# Substitutions in a minibinder against a PemK/MazF family toxin

The target is a type II toxin-antitoxin system PemK/MazF family toxin from Cyanophyceae.

Target sequence: MSDFPQQGTIYLAKALKQAGDTKKRPVLIVSVDIRNRYASTVLVVPFSSDIVASAGNPCRILVPAGTGGLEKDSVTMGDLITTVQKSYLERGPYGSIDSQLLQQVLQGVQIAMGIYE

Starting binder sequence: MTFEEVKKLLVEILEKFGIPPEEIGEWFLEALEEFGEKDPKFLEAMKKIVEKYKKKGKVDSKTFFDFAKEVQNLWLEYFRSR

In silico complex, binder last:
């Protein structure tokens, strides 16, 4: 019963032009919860089911079907991280991912920014 | 020449999966060349993954996902250990 989108949860979002698609798309909330609670926006990483186009890209993390309620094998596209208005998110989380997978997704975002650990 | 050897092996395994090499990851080959020239051990590790999956002989979607996941894990370990 969260009043705000929590980090690690998946929402269906209205079309994200940065992902090159006019359709609704699953997105992963990656911004920290203190920001998620009080700001009008969140930072998200979009999913894609086109795993061939993303395979081998170190910024993009493969997730098997069933992860977080996703029906298909998918990738998170950390190099396409973007800001969305909370009003663009459909009500209620679509699902969530565990902390290990979240850390890998965040590493993909860091790689896209040249931050290596 | 080491990058070219690994590239050839990658093209061959992608062809077995029915995937033209231009359809895989937007800058994968460019990144492989750049980082492989800096670290031959990275290229050797990639070669071992390709050879492993060539020996399996299966070309179904599950095997491709497993192959792609091993490639992903190699990238993550390379950047973590840099």
């Amino acid at each position: 019963m969260s009043d705000f989108p929590q980090q690690g949860t998946i929402y269906l979002a209205k079309a994200l032009k940065q992902a090159g698609d006019t359709k609704k798309r699953p997105v992963l909330i990656v911004s920290v919860d203190i920001r998620n609670r009080y700001a009008s926006t969140v930072l998200v990483v979009p999913f894609s089911s086109d795993i061939v186009a993303s395979a081998g890209n170190p910024c993009r993390i493969l997730v098997p079907a069933g992860t977080g309620g996703l029906e298909k094998d998918s990738v998170t596209m950390g190099d396409l991280i973007t800001t969305v208005q909370k009003s663009y998110l459909e009500r209620g989380p679509y699902g969530s991912i565990d902390s290990q997978l979240l850390q890998q997704v965040l590493q993909g975002v860091q790689i896209a920014m040249g931050i290596y650990e | 020449m080491t990058f070219e050897e690994v590239k050839k092996l990658l093209v061959e395994i992608l062809e077995k999966f029915g995937i033209p090499p231009e359809e895989i990851g937007e800058w994968f080959l460019e990144a492989l060349e750049e980082f492989g020239e800096k670290d031959p051990k990275f290229l050797e590790a990639m070669k071992k993954i390709v050879e492993k999956y060539k020996k399996k002989g299966k070309v179904d979607s599950k095997t491709f996902f497993d192959f792609a996941k091993e490639v992903q894990n190699l990238w993550l370990e390379y950047f973590r250990s840099r």

All structures and binding effects described here are computed, and none has been measured.

## Trial 1: F64S and R82P

Together, F64S and R82P are expected to reduce affinity sharply relative to the starting design, which remains the parent. In the binder's fourth helix, F64 rests against target I51 and V52, while the terminal R82 only grazes target Y116. The variant cannot be placed reliably on the target. Losing a hydrophobic ring to serine is a plausible cause, although the proline may contribute.

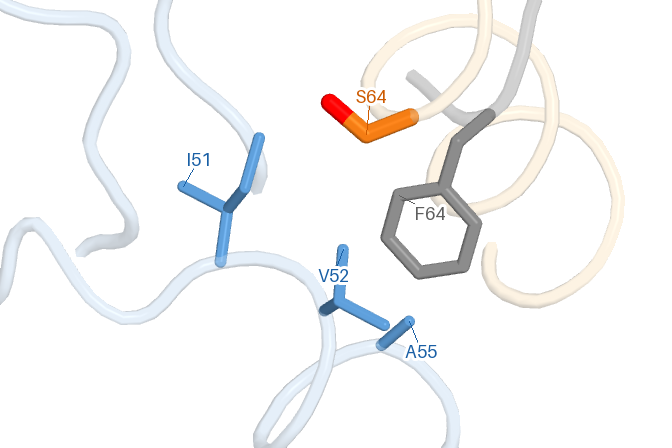
F64S beside target I51, V52 and A55, with the old side chain in gray, the new one in orange and target residues in blue. Here and below, any dashes link polar atoms that lie close in one sampled model; the discussion ignores those that don't recur across predictions.

## Trial 2: F28L

F28L is expected to reduce affinity and is not kept. In the binder's second helix, F28 lies against target G56, and with leucine there the binding mode becomes uncertain. A flat ring may cover the exposed glycine backbone better than a branched side chain does, at least in this parent.

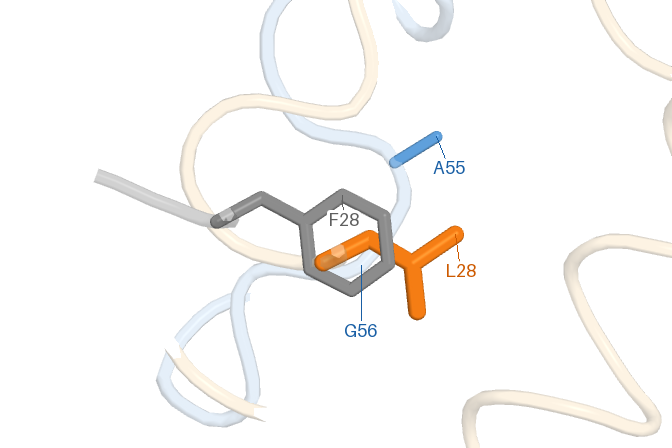
F28L with target A55 and G56.

## Trial 3: F79Y

F79Y is expected to enhance affinity greatly, and the variant becomes the parent. Near the end of the binder's fourth helix, tyrosine meets the same target residues as phenylalanine: P58, I111 and Y116. Elsewhere, binder K69 gains a hydrogen bond to target Q104 and contact with L62, and binder E23 reaches target V52. Binder G25 and W75 lose hydrogen bonds to the target backbone at A53 and G56, respectively, and binder L76 leaves target I61.

Tyrosine preserves the aromatic packing, but its hydroxyl has no evident hydrogen-bond partner on the target. The benefit may come from a small shift in how the binder sits.

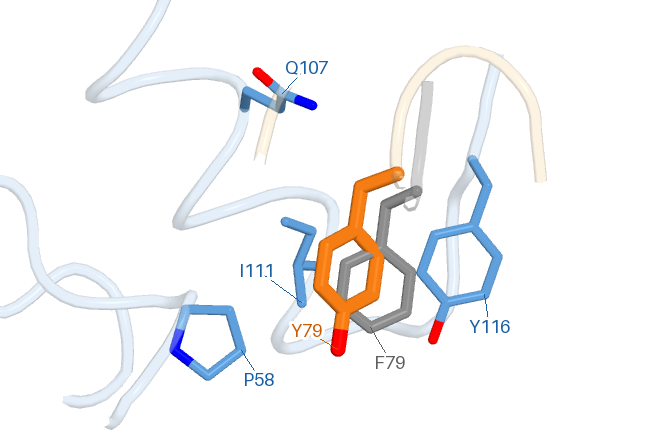
F79Y among target P58, Q107, I111 and Y116.

## Trial 4: W27Y and W75V

A large reduction in affinity is expected from W27Y with W75V, so the parent stands. In the binder's second helix, W27 covers target N57, P58 and C59, whereas tyrosine meets G56 and N57. In the fourth helix, W75 spans target G56 to P58, whereas valine only brushes P58. Shrinking both tryptophans probably leaves this target loop poorly covered, though their effects cannot be separated.

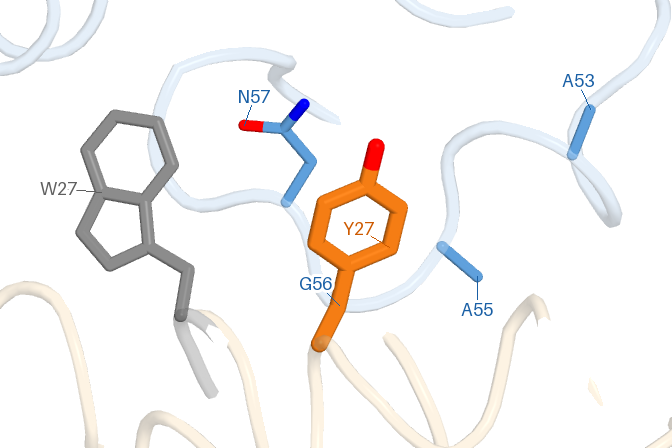
W27Y near target A53, A55, G56 and N57, with the old binder superimposed on the new pose.

## Trial 5: Q72I

Q72I is expected to reduce affinity markedly and is discarded. From the binder's fourth helix, Q72 hydrogen-bonds to the backbone of target R60 and L62 while lying against I61 and L62. No dependable complex emerges for the variant. Isoleucine's side chain cannot form hydrogen bonds, so it would probably leave those backbone groups without a partner.

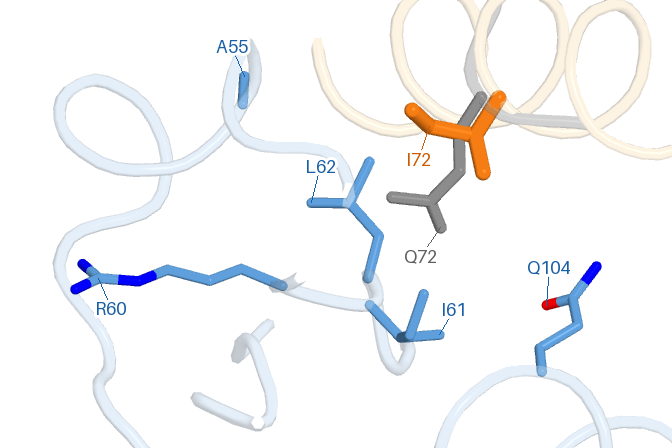
Q72I overlaid on the parent's pose, with target A55, R60, I61, L62 and Q104.

## Trial 6: F28E and L76Q

Combining F28E with L76Q is expected to reduce affinity severely, and neither is retained. Binder F28 covers target G56, and L76, in the fourth helix, sits against Q104 and Q107 of a target helix. The variant's placement is unresolved. Both substitutions put polar groups at packing positions, where shedding water may be costly.

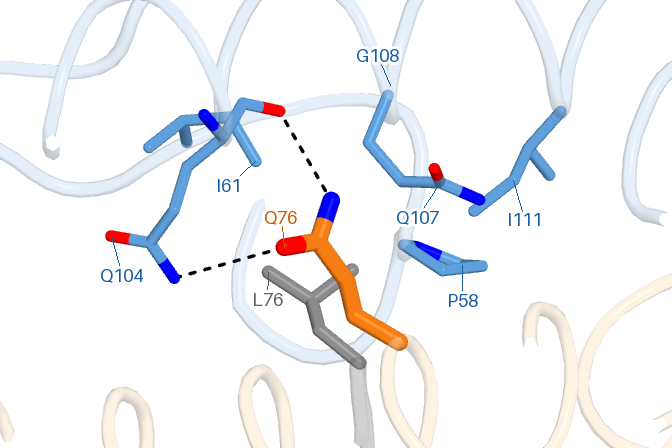
L76Q amid target P58, I61, Q104, Q107, G108 and I111.

## Trial 7: W27M and Q72V

With W27M and Q72V, expected affinity is greatly reduced, leaving the parent in place. The variant has no well-defined bound position. Methionine lacks the broad ring that binder W27 lays over target N57 to C59, and valine lacks the amide that binder Q72 offers the target backbone. Either loss could explain the result.

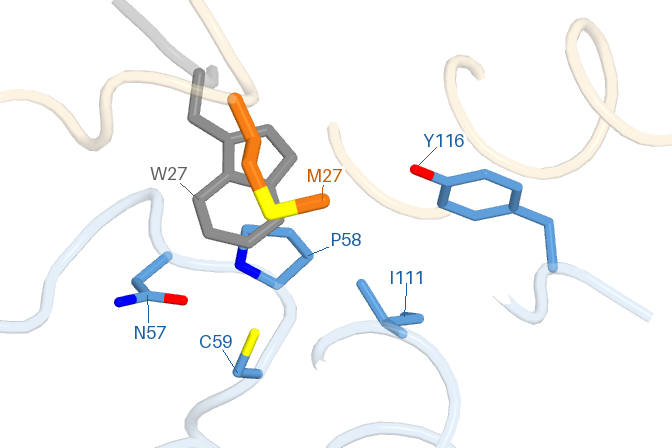
W27M with target N57, P58, C59, I111 and Y116.

## Trial 8: Q72G and L76G

The pair Q72G and L76G is expected to reduce affinity strongly and is dropped. It removes the binder side chains that meet target R60 to L62, Q104 and Q107, and the resulting complex is uncertain. Glycines on successive turns may also destabilize the binder's fourth helix.

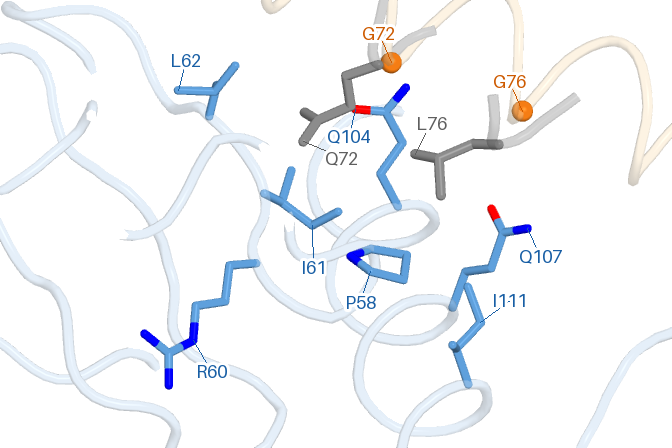
Q72G and L76G overlaid on the parent's pose, with target P58, R60, I61, L62, Q104, Q107 and I111.

## Trial 9: I19L and W27Y

I19L plus W27Y is expected to reduce affinity substantially, so the parent is unchanged. At binder loop position 19, leucine keeps isoleucine's contact with target V52. Binder Y27 again meets target G56 and N57, giving up tryptophan's contacts with P58 and C59. The same shift in trial 4 points toward the tyrosine, although neither trial isolates it.

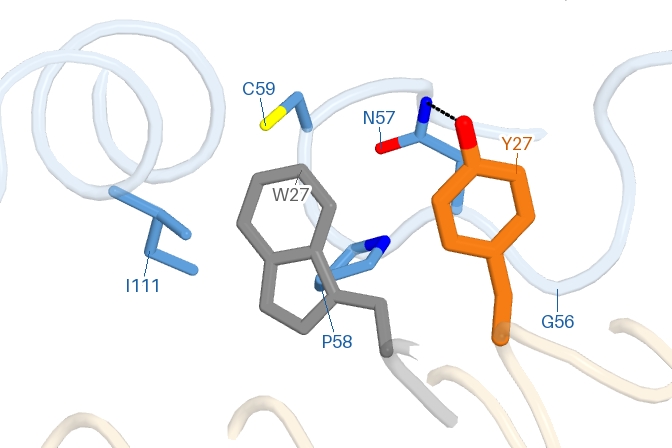
W27Y alongside target G56, N57, P58, C59 and I111.

## Trial 10: Q72M

A steep reduction in affinity is expected for Q72M, which is not adopted. Methionine resembles glutamine in length and flexibility, yet the variant cannot be positioned with confidence. Taken with Q72I, this suggests that binder position 72 needs its hydrogen bonds to the backbone of target R60 and L62, and that filling the space is insufficient.

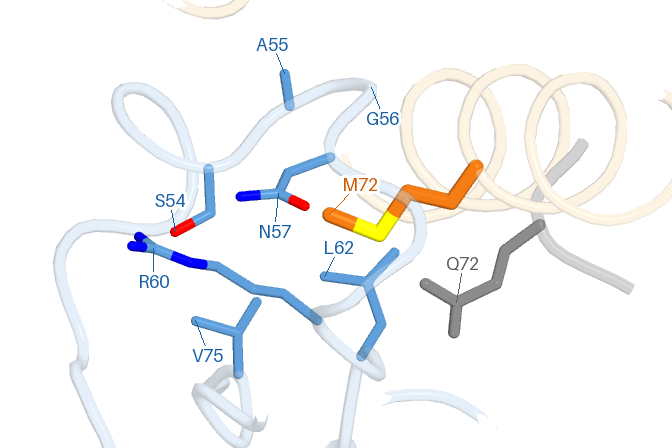
Q72M with target S54 to N57, R60, L62 and V75.

## Trial 11: W27N and F65R

W27N and F65R are jointly expected to reduce affinity by a wide margin, and the parent stays. In the binder's fourth helix, F65 lies across target L62, V63, P64 and D73. Arginine brings charge to this mostly nonpolar patch, while asparagine offers much less surface than binder W27 to target N57 to C59. With no reliable bound structure, both explanations remain tentative.

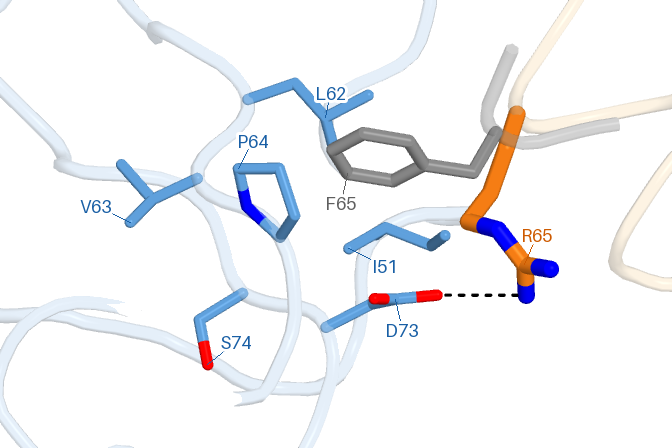
F65R facing target I51, L62, V63, P64, D73 and S74.

## Trial 12: F64L and F65G

Introducing F64L and F65G is expected to reduce affinity sharply, and neither is carried forward. The binder's adjacent rings cover target I51 and V52 and the patch around L62 to P64. Without them, its placement is uncertain. Leucine stays hydrophobic, but glycine removes a whole side chain and may loosen the helix.

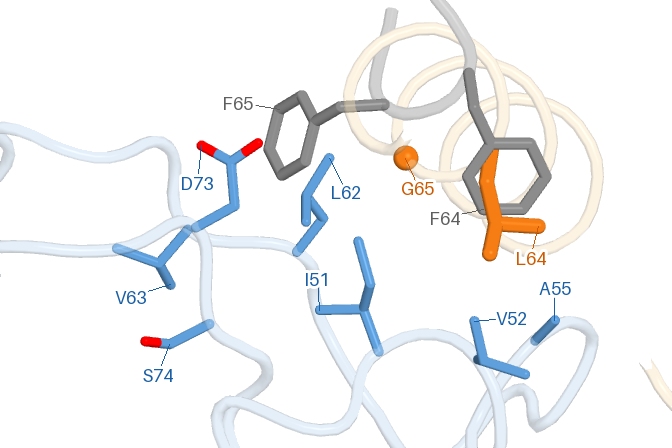
F64L and F65G with target I51, V52, A55, L62, V63, D73 and S74.

## Trial 13: K69S and Y79W

Expected affinity is much reduced by K69S with Y79W, so the parent is retained. Binder K69 reaches from the fourth helix to hydrogen-bond with target Q104 and the L62 backbone, a span probably too long for serine. Tryptophan may be too bulky where binder Y79 meets target P58, I111 and Y116. The variant yields no trustworthy arrangement to distinguish these possibilities.

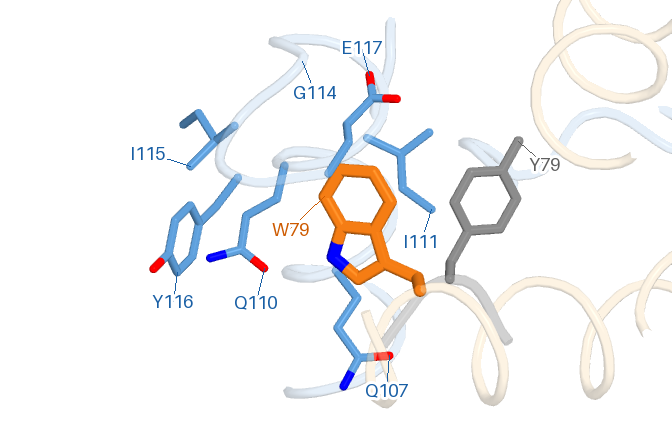
Y79W near target Q107, Q110, I111 and G114 to E117.

## Trial 14: F28L and W75Q

Together, F28L and W75Q are expected to enhance affinity, and both join F79Y in the new parent. Binder L28 only skims target G56, which phenylalanine covered. Binder Q75 trades tryptophan's packing on target G56 to P58 for a hydrogen bond to the G56 backbone. Binder W27 gains target I111 and binder L76 regains target I61, while binder E23 loses target V52.

Because F28L alone is unfavorable in trial 2, the glutamine may supply the benefit, perhaps by letting its neighbors settle closer. However, that trial has a different parent, and W75Q is not tested alone.

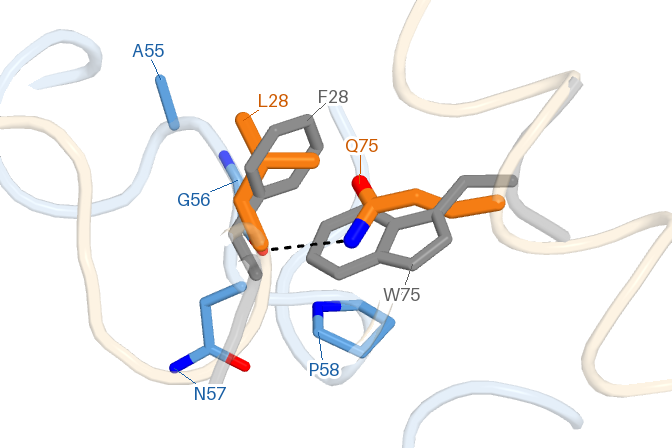
F28L and W75Q beside target A55, G56, N57 and P58.

## Trial 15: F65R and S81M

F65R with S81M is expected to reduce affinity, and the pair is set aside. Binder R65 keeps contact with target I51 and D73 and forms a salt bridge to the latter, but loses phenylalanine's contacts with L62, V63 and P64. Binder Q72 also stops packing against target L62. At position 81, late in the binder's fourth helix, neither residue engages the target consistently. The salt bridge appears not to repay the lost nonpolar contact.

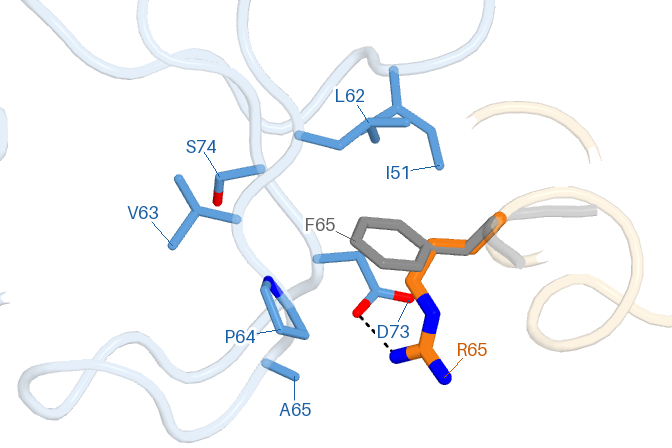
F65R with target I51, L62 to A65, D73 and S74.

## Trial 16: F65R

On its own, F65R is expected to reduce affinity greatly, and the parent keeps its phenylalanine. The binding mode becomes uncertain, supporting the inference that target I51 and L62 to P64 prefer a hydrophobic partner. The penalty is milder with S81M in trial 15, a difference the contacts do not explain.

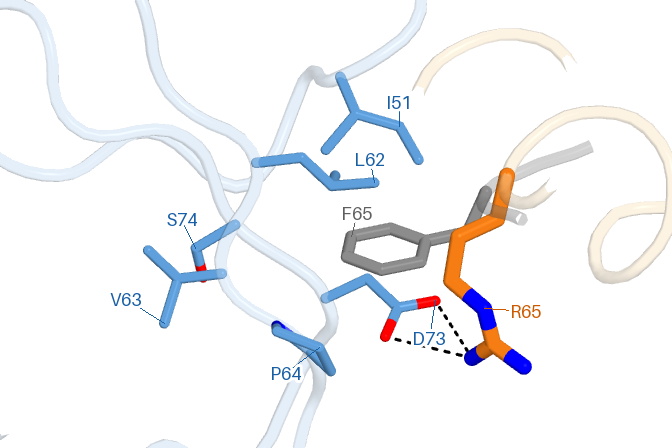
F65R beside target I51, L62, V63, P64, D73 and S74.

## Trial 17: R80H

R80H is expected to leave affinity essentially unchanged and is not carried forward. Late in the binder's fourth helix, R80 has only glancing contact with target Q107 and E117, while histidine rests against E117. Binder E23 regains target V52, and binder L76 exchanges target I61 for P58. The position seems peripheral enough to accept either side chain.

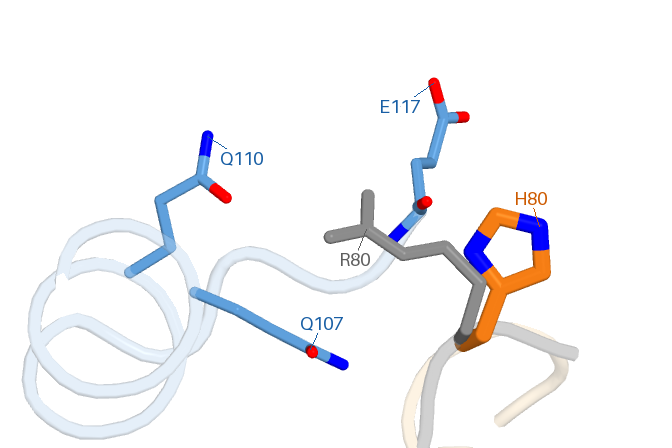
R80H with target Q107, Q110 and E117.

## Trial 18: I24D

A reduction in affinity is expected from I24D, so the parent stands. In a binder loop, I24 has no persistent target contact, whereas aspartate touches target V52. Binder W27 and L28 gain contact with target G56, and L28 also with A55, but W27 loses target P58, C59 and I111. A charge beside the nonpolar valine may shift the binder and draw the tryptophan off its site.

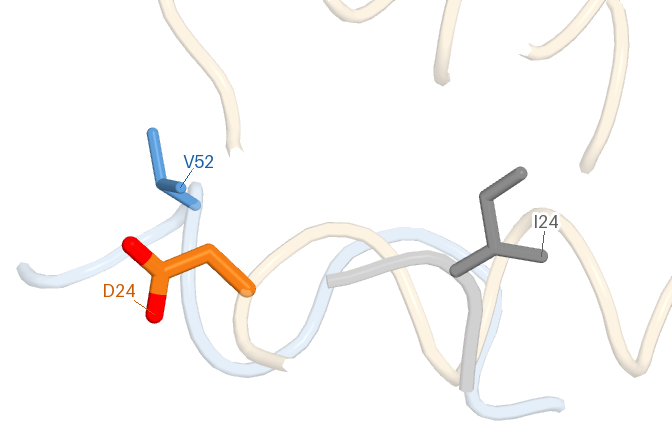
I24D beside target V52, with the old binder superimposed on the new pose.

## Final design: F28L, W75Q and F79Y

The best design is the variant from trial 14. Its substitutions are together expected to enhance affinity greatly over the start, and its interface is predicted with confidence.

Final binder sequence: MTFEEVKKLLVEILEKFGIPPEEIGEWLLEALEEFGEKDPKFLEAMKKIVEKYKKKGKVDSKTFFDFAKEVQNLQLEYYRSR

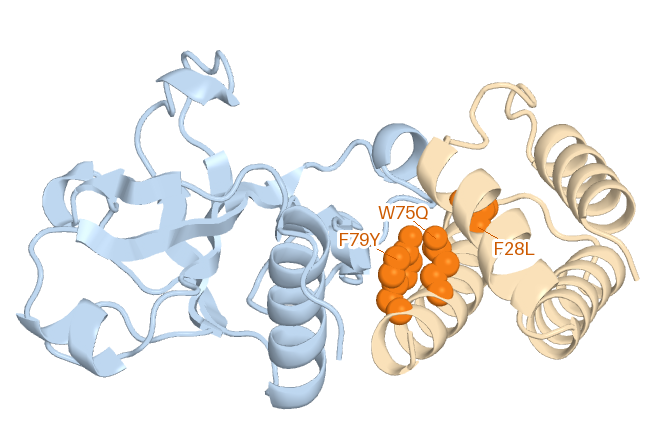
The final complex, with the target in pale blue, the binder in pale orange and the side chains changed by F28L, W75Q and F79Y as orange spheres.

## What the target wants from a binder

The predictions favor a helix that combines hydrophobic packing with hydrogen bonds to the target's exposed backbone. Aromatic binder residues cover the nonpolar patches: F64 on target I51 and V52, F65 on I51 and L62 to P64, and Y79 on P58, I111 and Y116. From the second helix, binder W27 covers target N57 to C59 and I111. Tyrosine over phenylalanine at binder position 79 is the clearest single gain.

Among polar binder residues, Q72 has the strongest support, with its amide bonded to the backbone of target R60 and L62. Binder K69 bonds to target L62 and Q104, and binder Q75, favored in combination with L28, bonds to target G56. Nearby, binder L76 fits against target I61, Q104 and Q107. The evidence for positions 69, 75 and 76, as for 27 and 64, comes only from paired substitutions.

On the binder, the predictions disfavor nonpolar replacements at 72, arginine at 65 even when it forms a salt bridge, aspartate at 24, and combinations that shrink W27 or put glycine in the fourth helix. Position 80 appears to tolerate histidine without benefit.